# Side-chain preferences of a nanobody modelled against a ribosomal-protein-serine acetyltransferase

The target is a ribosomal-protein-serine acetyltransferase from *Salibacterium*, possibly a single domain of it. The site combines helices bearing aromatic and polar side chains with neighbouring strands and loops, and the nanobody meets it mainly through CDR2 and CDR3.

Target sequence: MFLYQMNESTTLKMLDRNDTEALFSLTRKYAEELKTWLPWVEHTTTPADTKAFIRSAMQQFADGNGWQAGIWYDGELAGVIGFHYIDEVNRAASIGYWIAPPFEKRGLVTTSCRALLAHAFDELDLHRVEIKAAKANEKSRAVPARLGFQEEGRLRGAERVNGTYLDVIVYSMLQEEWKRRG

Starting nanobody: QVQLVESVGGLVQPGDSLRLSCAASGPTFRIQAMAWFRQVPGKEREFVSHILRGGTTNYADSVEGRFTISRDSAKRTVYLQMNTLAPEDTAAYYCAAIRSYSYYFGHPELYDSWGQGTLVTVSS

Structure prediction before any mutation:
């Protein structure tokens, strides 16, 4: 079990099968808020859907192609953060995240993302990390902005969410920029 | 727009093998996953297999161990090797692609690009 203690209240823990009930319940409880930006939320209707996701995430980790972790605050699952993919050829990765509304504005995503950046640049020796967020998703975009990512551009109509095409903003950070900060 | 073109399917006997291919063109660098679905007339499209951008594969329980999805990224082609085919595998097979990262890849509503489909018939 891979676990990272970020501070006395906050832990990152790799998702495993024991997290199925907690993750499914969190997703269903806040589905109306989450579905605005996350197209899969409306299709996550049974625990089996969540179990399939966790199985895929565990396989992704085993293959070295990414991984997904729960963000735990005071013993409660607050959200998910992880690497959508790790590209060994180009030495790059993409970070994705979501957090349930009661856990917003506590620095949990920013702190978790900083931990993933340290892993990507310091342990995996990656060259580039990117974050993509819908143009209108101000909360999600604040994270890379706060962490000092460079805004690279806008991908027009790049995501379809519940029948609507959304523009996506691409943010990136290079290893040399990370190391200069630290 | 991403365009997807499946290979020709076929008529085979129980126990036979068949390989399908799906060639992708257009802005394929945006693809986060490619998948195979299948559909029997009168039923909804059923997930068969997917391959994520990073290379991780997953399979429906009904085909795991018999089917293999793979990718030739240099040619932008995804393959479905179908072994030990049974009459229950008779369906139209569709290639699909999704540009958004999704935690749950088994739902056809999440896919934004689709091939035309190809018929695979396994004799009963």
């Amino acid at each position: 079990m891979f676990l990272y203690q970020m501070n006395e209240s906050t832990t990152l823990k790799m998702l495993d099968r024991n997290d199925t009930e907690a993750l499914f319940s969190l997703t269903r409880k806040y589905a109306e808020e989450l579905k605005t930006w996350l197209p899969w939320v409306e299709h996550t209707t049974t625990p089996a859907d969540t179990k399939a996701f966790i199985r895929s995430a565990m396989q992704q980790f085993a293959d070295g192609n990414g991984w997904q972790a729960g963000i735990w605050y005071d013993g409660e699952l607050a959200g998910v953060i992880g690497f959508h993919y790790i590209d060994e050829v180009n030495r790059a990765a993409s970070i994705g995240y979501w957090i349930a509304p009661p856990f917003e504005k506590r620095g949990l995503v920013t702190t978790s993302c900083r931990a993933l950046l340290a892993h990507a640049f310091d342990e995996l020796d990656l060259h580039r990390v990117e974050i993509k967020a819908a143009k209108a998703n101000e909360k999600s975009r604040a994270v890379p902005a706060r962490l000092g990512f460079q805004e690279e551009g806008r991908l027009r109509g790049a995501e379809r969410v519940n029948g609507t095409y959304l523009d996506v903003i691409v943010y990136s950070m290079l290893q040399e920029e990370w190391k200069r900060r630290g | 727009q991403v365009q997807l073109v499946e290979s020709v399917g076929g008529l085979v006997q129980p126990g036979d093998s068949l390989r399908l291919s799906c060639a992708a063109s257009g802005p394929t660098f945006r693809i986060q996953a490619m998948a195979w679905f299948r559909q029997v007339p009168g039923k909804e499209r059923e997930f068969v297999s997917h391959i994520l951008r990073g290379g991780t594969t997953n399979y429906a329980d009904s085909v795991e161990g018999r089917f293999t999805i793979s990718r030739d990224s240099a040619k932008r082609t995804v393959y479905l090797q179908m072994n030990t085919l049974a009459p229950e595998d008779t369906a139209a097979y569709y290639c699909a692609a999704i540009r958004s990262y999704s935690y749950y890849f088994g739902h056809p509503e999440l896919y934004d690009s689709w091939g035309q489909g190809t018929l695979v018939t396994v004799s009963s």

Residues are numbered sequentially along each chain, not by an antibody scheme. All structures and outcomes here are computational predictions, not experimental measurements. Each variant is made from, and compared with, the best design so far, called the working design.

## G54→A

In CDR2, G54 hydrogen-bonds through its backbone to target N65. With alanine, the modelled interface is essentially unchanged, and glycine stays. The bond survives and A54 packs against target N65 and Y85, while binder Y103 trades target V80 for Q68. A methyl group seems tolerated without offering an advantage.

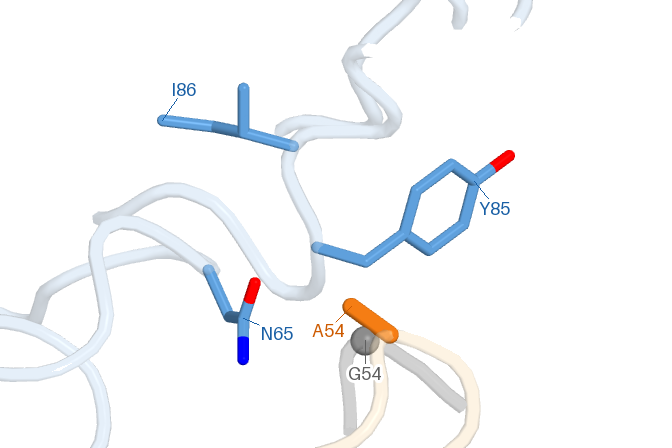
G54→A beside target N65, Y85 and I86, with the old side chain gray, the new one orange and target residues blue. Here and below, any dashes link polar atoms that lie close in one sampled model; the text counts only contacts that most of the models share.

## Y111→I

The backbone of CDR3 residue Y111 hydrogen-bonds to target R160. Isoleucine makes the modelled interface deteriorate. I111 has no steady contact and the pose shifts: binder R53 and G54 lose their partners as Q32 and L52 find new ones. The tyrosine may support the loop's shape in a way a β-branched residue cannot.

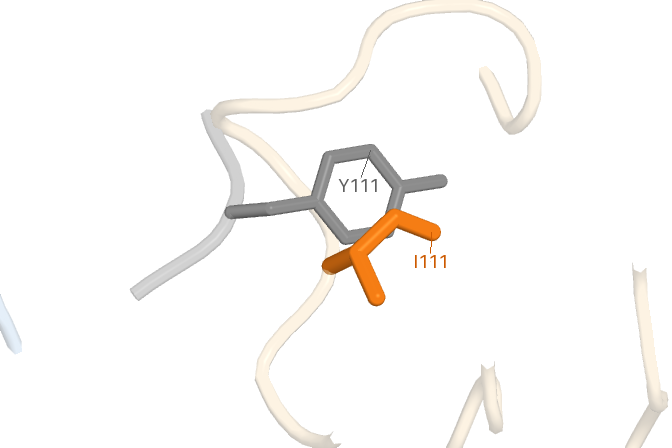
Y111→I, with no target residue near enough to draw.

## G106→F

G106, in CDR3, makes no steady target contact. The modelled interface improves with phenylalanine, and this variant becomes the working design. F106 packs against helical target A52, and binder framework residue D61 gains a salt bridge to target R55. The ring probably covers a nonpolar patch that glycine leaves open.

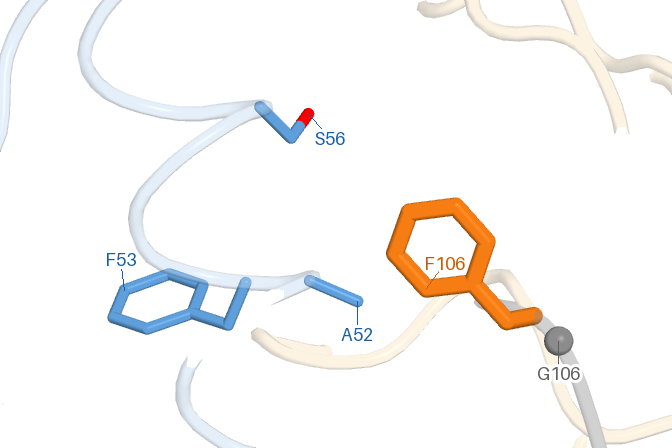
G106→F near target A52, F53 and S56.

## F106→Y

Tyrosine adds a hydroxyl to the ring resting on target A52. The modelled interface deteriorates. Y106 still touches A52, but the salt bridge from binder D61 to target R55 disappears. The hydroxyl may be awkward to accommodate, nudging the binder along the helix.

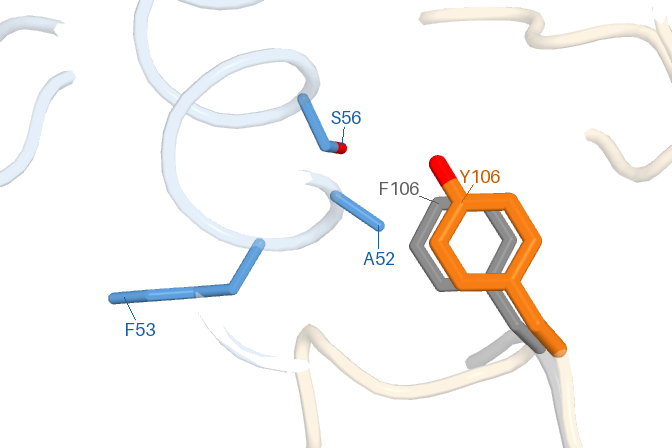
F106→Y near target A52, F53 and S56.

## F106→K

Lysine replaces the same ring, against target A52, with a flexible, charged chain. The modelled interface deteriorates sharply, and no reliable pose emerges. Since even glycine permits a pose, the likely problem is a charge placed against nonpolar surface. F106 stays.

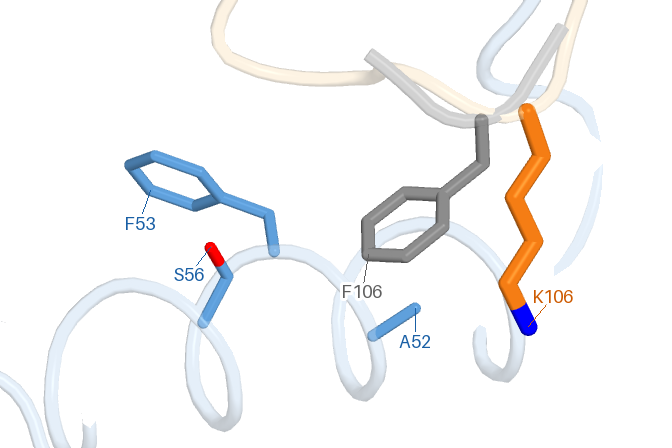
F106→K near target A52, F53 and S56.

## T56→P

T56 in CDR2 packs against target Q59 and Q60 and hydrogen-bonds to D63 and N65. Proline brings a severe deterioration in the modelled interface, leaving the binder's placement uncertain. It has neither a hydroxyl nor a backbone NH, so it probably forfeits those bonds while constraining the loop.

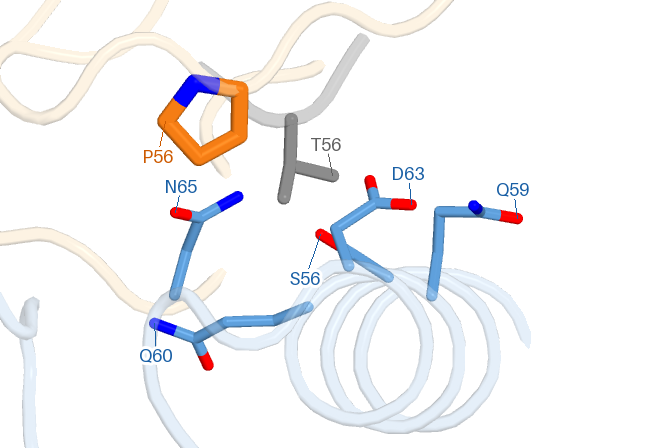
T56→P among target S56, Q59, Q60, D63 and N65.

## T57→G

Neighbouring binder residue T57 only grazes target Q59. When it becomes glycine, the modelled interface deteriorates. The faint contact persists and binder Y103 gains packing on target Q68, so contacts do not explain the result. Glycine may loosen CDR2.

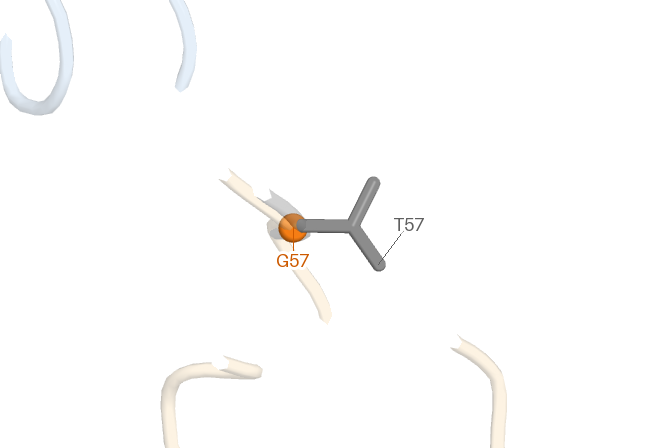
T57→G, with no target residue within drawing range.

## Y104→I

Y104 in CDR3 lies against target D49. Substituting isoleucine causes the modelled interface to deteriorate. I104 packs on target W40 instead, suggesting that a shorter aliphatic group cannot replace tyrosine's reach and polar tip beside the aspartate.

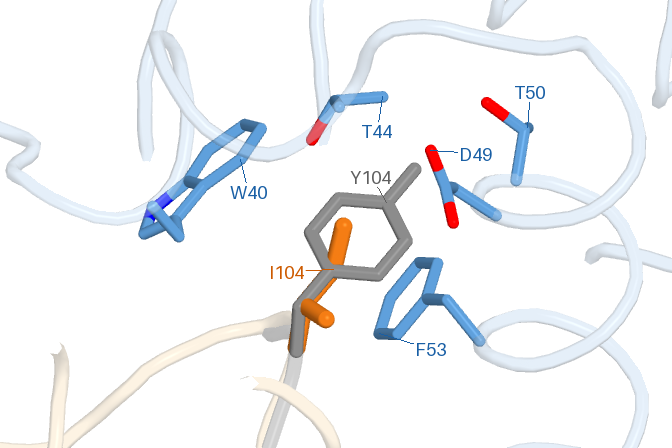
Y104→I among target W40, T44, D49, T50 and F53.

## L110→K

CDR3 residue L110 nestles against target P39, W40 and H43. With lysine, the modelled interface deteriorates so far that no dependable pose remains. These three rings plausibly suit a branched hydrocarbon much better than a charged group that needs water.

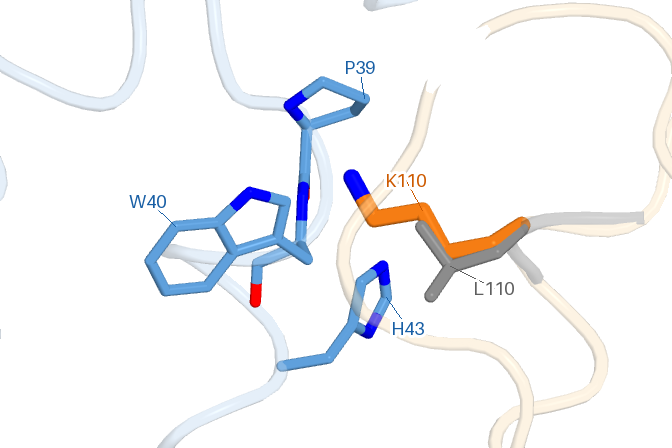
L110→K overlaid on the working design's pose, with target P39, W40 and H43.

## D112→G

D112, late in CDR3, brushes target R160. The modelled interface deteriorates on substitution with glycine. G112 has no steady contact, and either lost attraction to the arginine or added flexibility could be responsible.

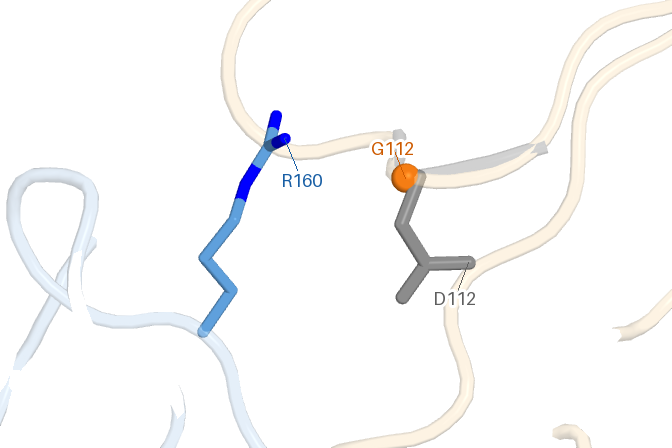
D112→G beside target R160.

## D112→A

Alanine also removes the carboxylate near target R160, but with less backbone freedom than glycine. Again the modelled interface deteriorates, although A112 keeps a marginal contact with R160. Together, these variants suggest that aspartate's charge or hydrogen bonding matters, beyond any effect on flexibility.

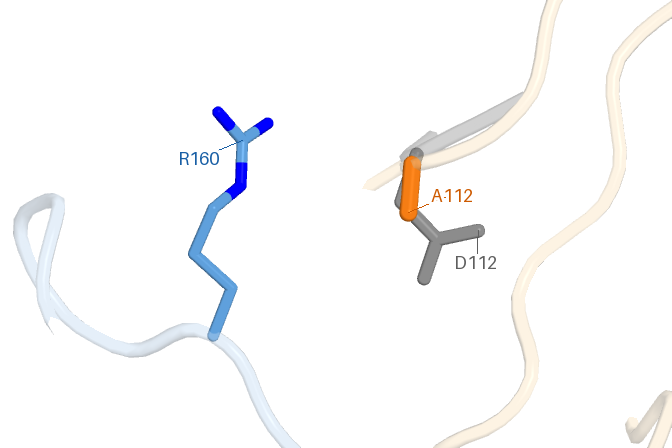
D112→A beside target R160.

## L52→Q

L52 in CDR2 makes only glancing contact with target S56. Glutamine leads the modelled interface to deteriorate. Q52 hydrogen-bonds to S56, and binder R99 and F106 gain contacts. However, binder N58 stops packing on S56, and Y103 loses target W40 and W98. The new bond apparently does not repay the disturbed packing.

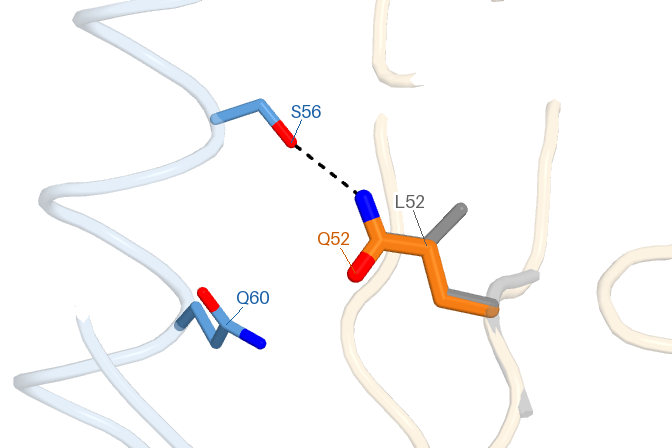
L52→Q near target S56 and Q60.

## Y101→Q

Y101 in CDR3 hydrogen-bonds to target Q68 and packs on H84. With glutamine the modelled interface improves, and the substitution is carried forward. Q101 retains H84 and hydrogen-bonds to target S94, while binder Y103 gains packing on target Q68 and G96. The slimmer polar side chain may let Y103 settle against the strands.

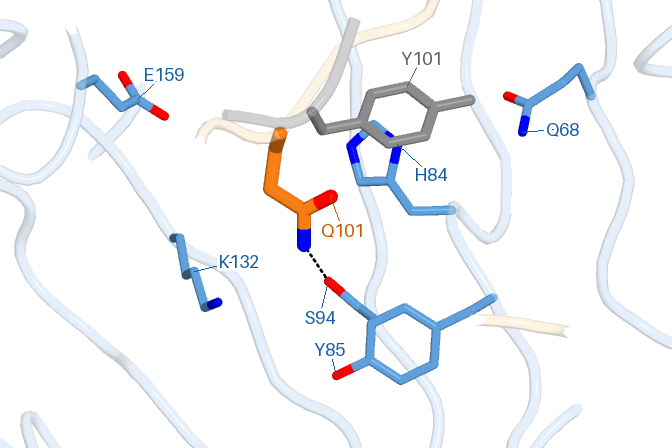
Y101→Q among target Q68, H84, Y85, S94, K132 and E159.

## R30→L

R30 in CDR1 rests on target L155. Leucine improves the modelled interface and joins the working design. L30 packs on target A158, while binder R99 hydrogen-bonds to the target G157 backbone and binder D112 packs on target R160. The recent Q101–S94 and Y103–G96 contacts lapse. A compact nonpolar residue probably suits this hydrophobic edge better than arginine.

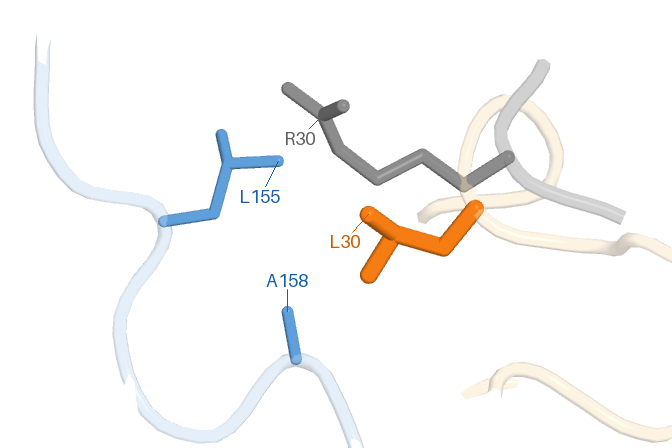
R30→L near target L155 and A158.

## L110→E

Glutamate puts a negative charge where L110 meets target P39, W40 and H43. The modelled interface deteriorates. E110 keeps W40 and H43 but loses P39. Binder Y104 gains target F53, yet its hydrogen bond to target D49 goes, as do the R99–G157 and Y103–V80 contacts. As with lysine, charge seems ill suited to this patch.

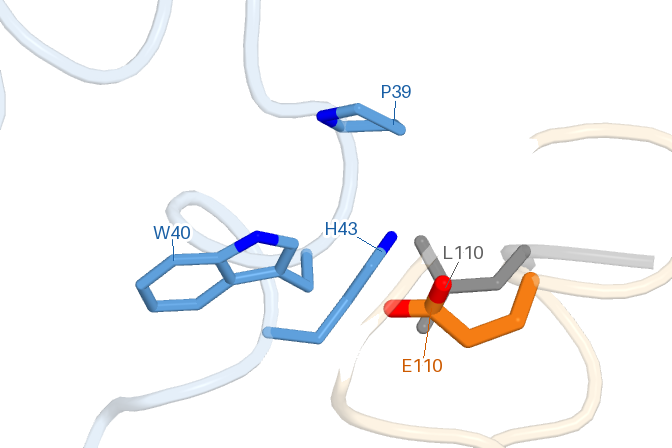
L110→E against target P39, W40 and H43.

## S102→L

S102 in CDR3 lightly touches target W40 and H84. Enlarging it to leucine makes the modelled interface deteriorate. L102 only skims H84. Binder Y103 gains target G96 and Y97, but binder L30 and Y104 lose target A158 and T44, respectively. The added bulk may displace the loop without filling a pocket.

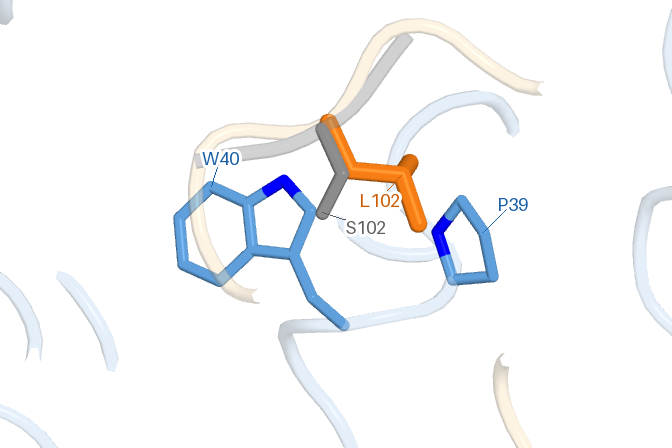
S102→L near target P39 and W40.

## The resulting design

The best design combines G106→F, Y101→Q and R30→L. Its modelled interface is greatly improved over the start and is predicted with confidence.

Final nanobody: QVQLVESVGGLVQPGDSLRLSCAASGPTFLIQAMAWFRQVPGKEREFVSHILRGGTTNYADSVEGRFTISRDSAKRTVYLQMNTLAPEDTAAYYCAAIRSQSYYFFHPELYDSWGQGTLVTVSS

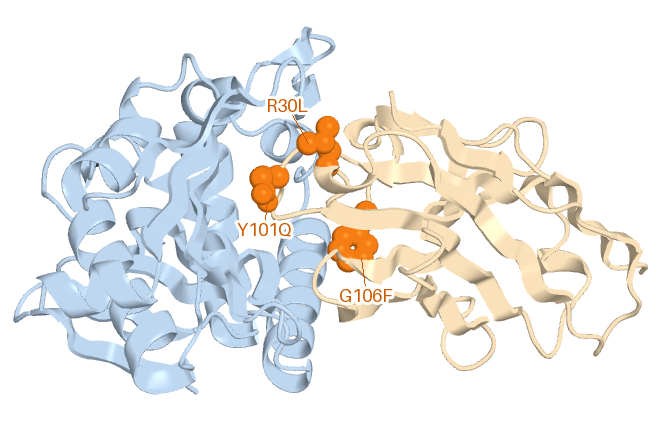
The final complex, with the target pale blue, the binder pale orange and side chains differing from the start shown as orange spheres.

## What the predictions favor

CDR3 carries most of the interface. Binder Y103, never substituted, lies among target W40, F53, Q68, V80, H84 and W98 and hydrogen-bonds to the backbone of G96 and Y97. Around it, the predictions favor nonpolar side chains at binder positions 106 (phenylalanine, on target A52 and S56), 110 (leucine, on target P39, W40 and H43) and 30 (leucine, on target A158).

Polar parts of the site favor matching partners: binder T56 for target D63 and N65, Y104 for target D49, Q101 for target H84, and D112 near target R160. Binder Y111, T57, L52 and the small S102 are worth retaining despite modest side-chain contact with the target, while position 54 accepts glycine or alanine.

The predictions most strongly disfavor lysine at binder positions 106 and 110 and proline at 56. They also argue against glutamate at 110, an added hydroxyl at 106, bulk at 102, and new hydrogen bonds that come at the expense of Y103's aromatic packing.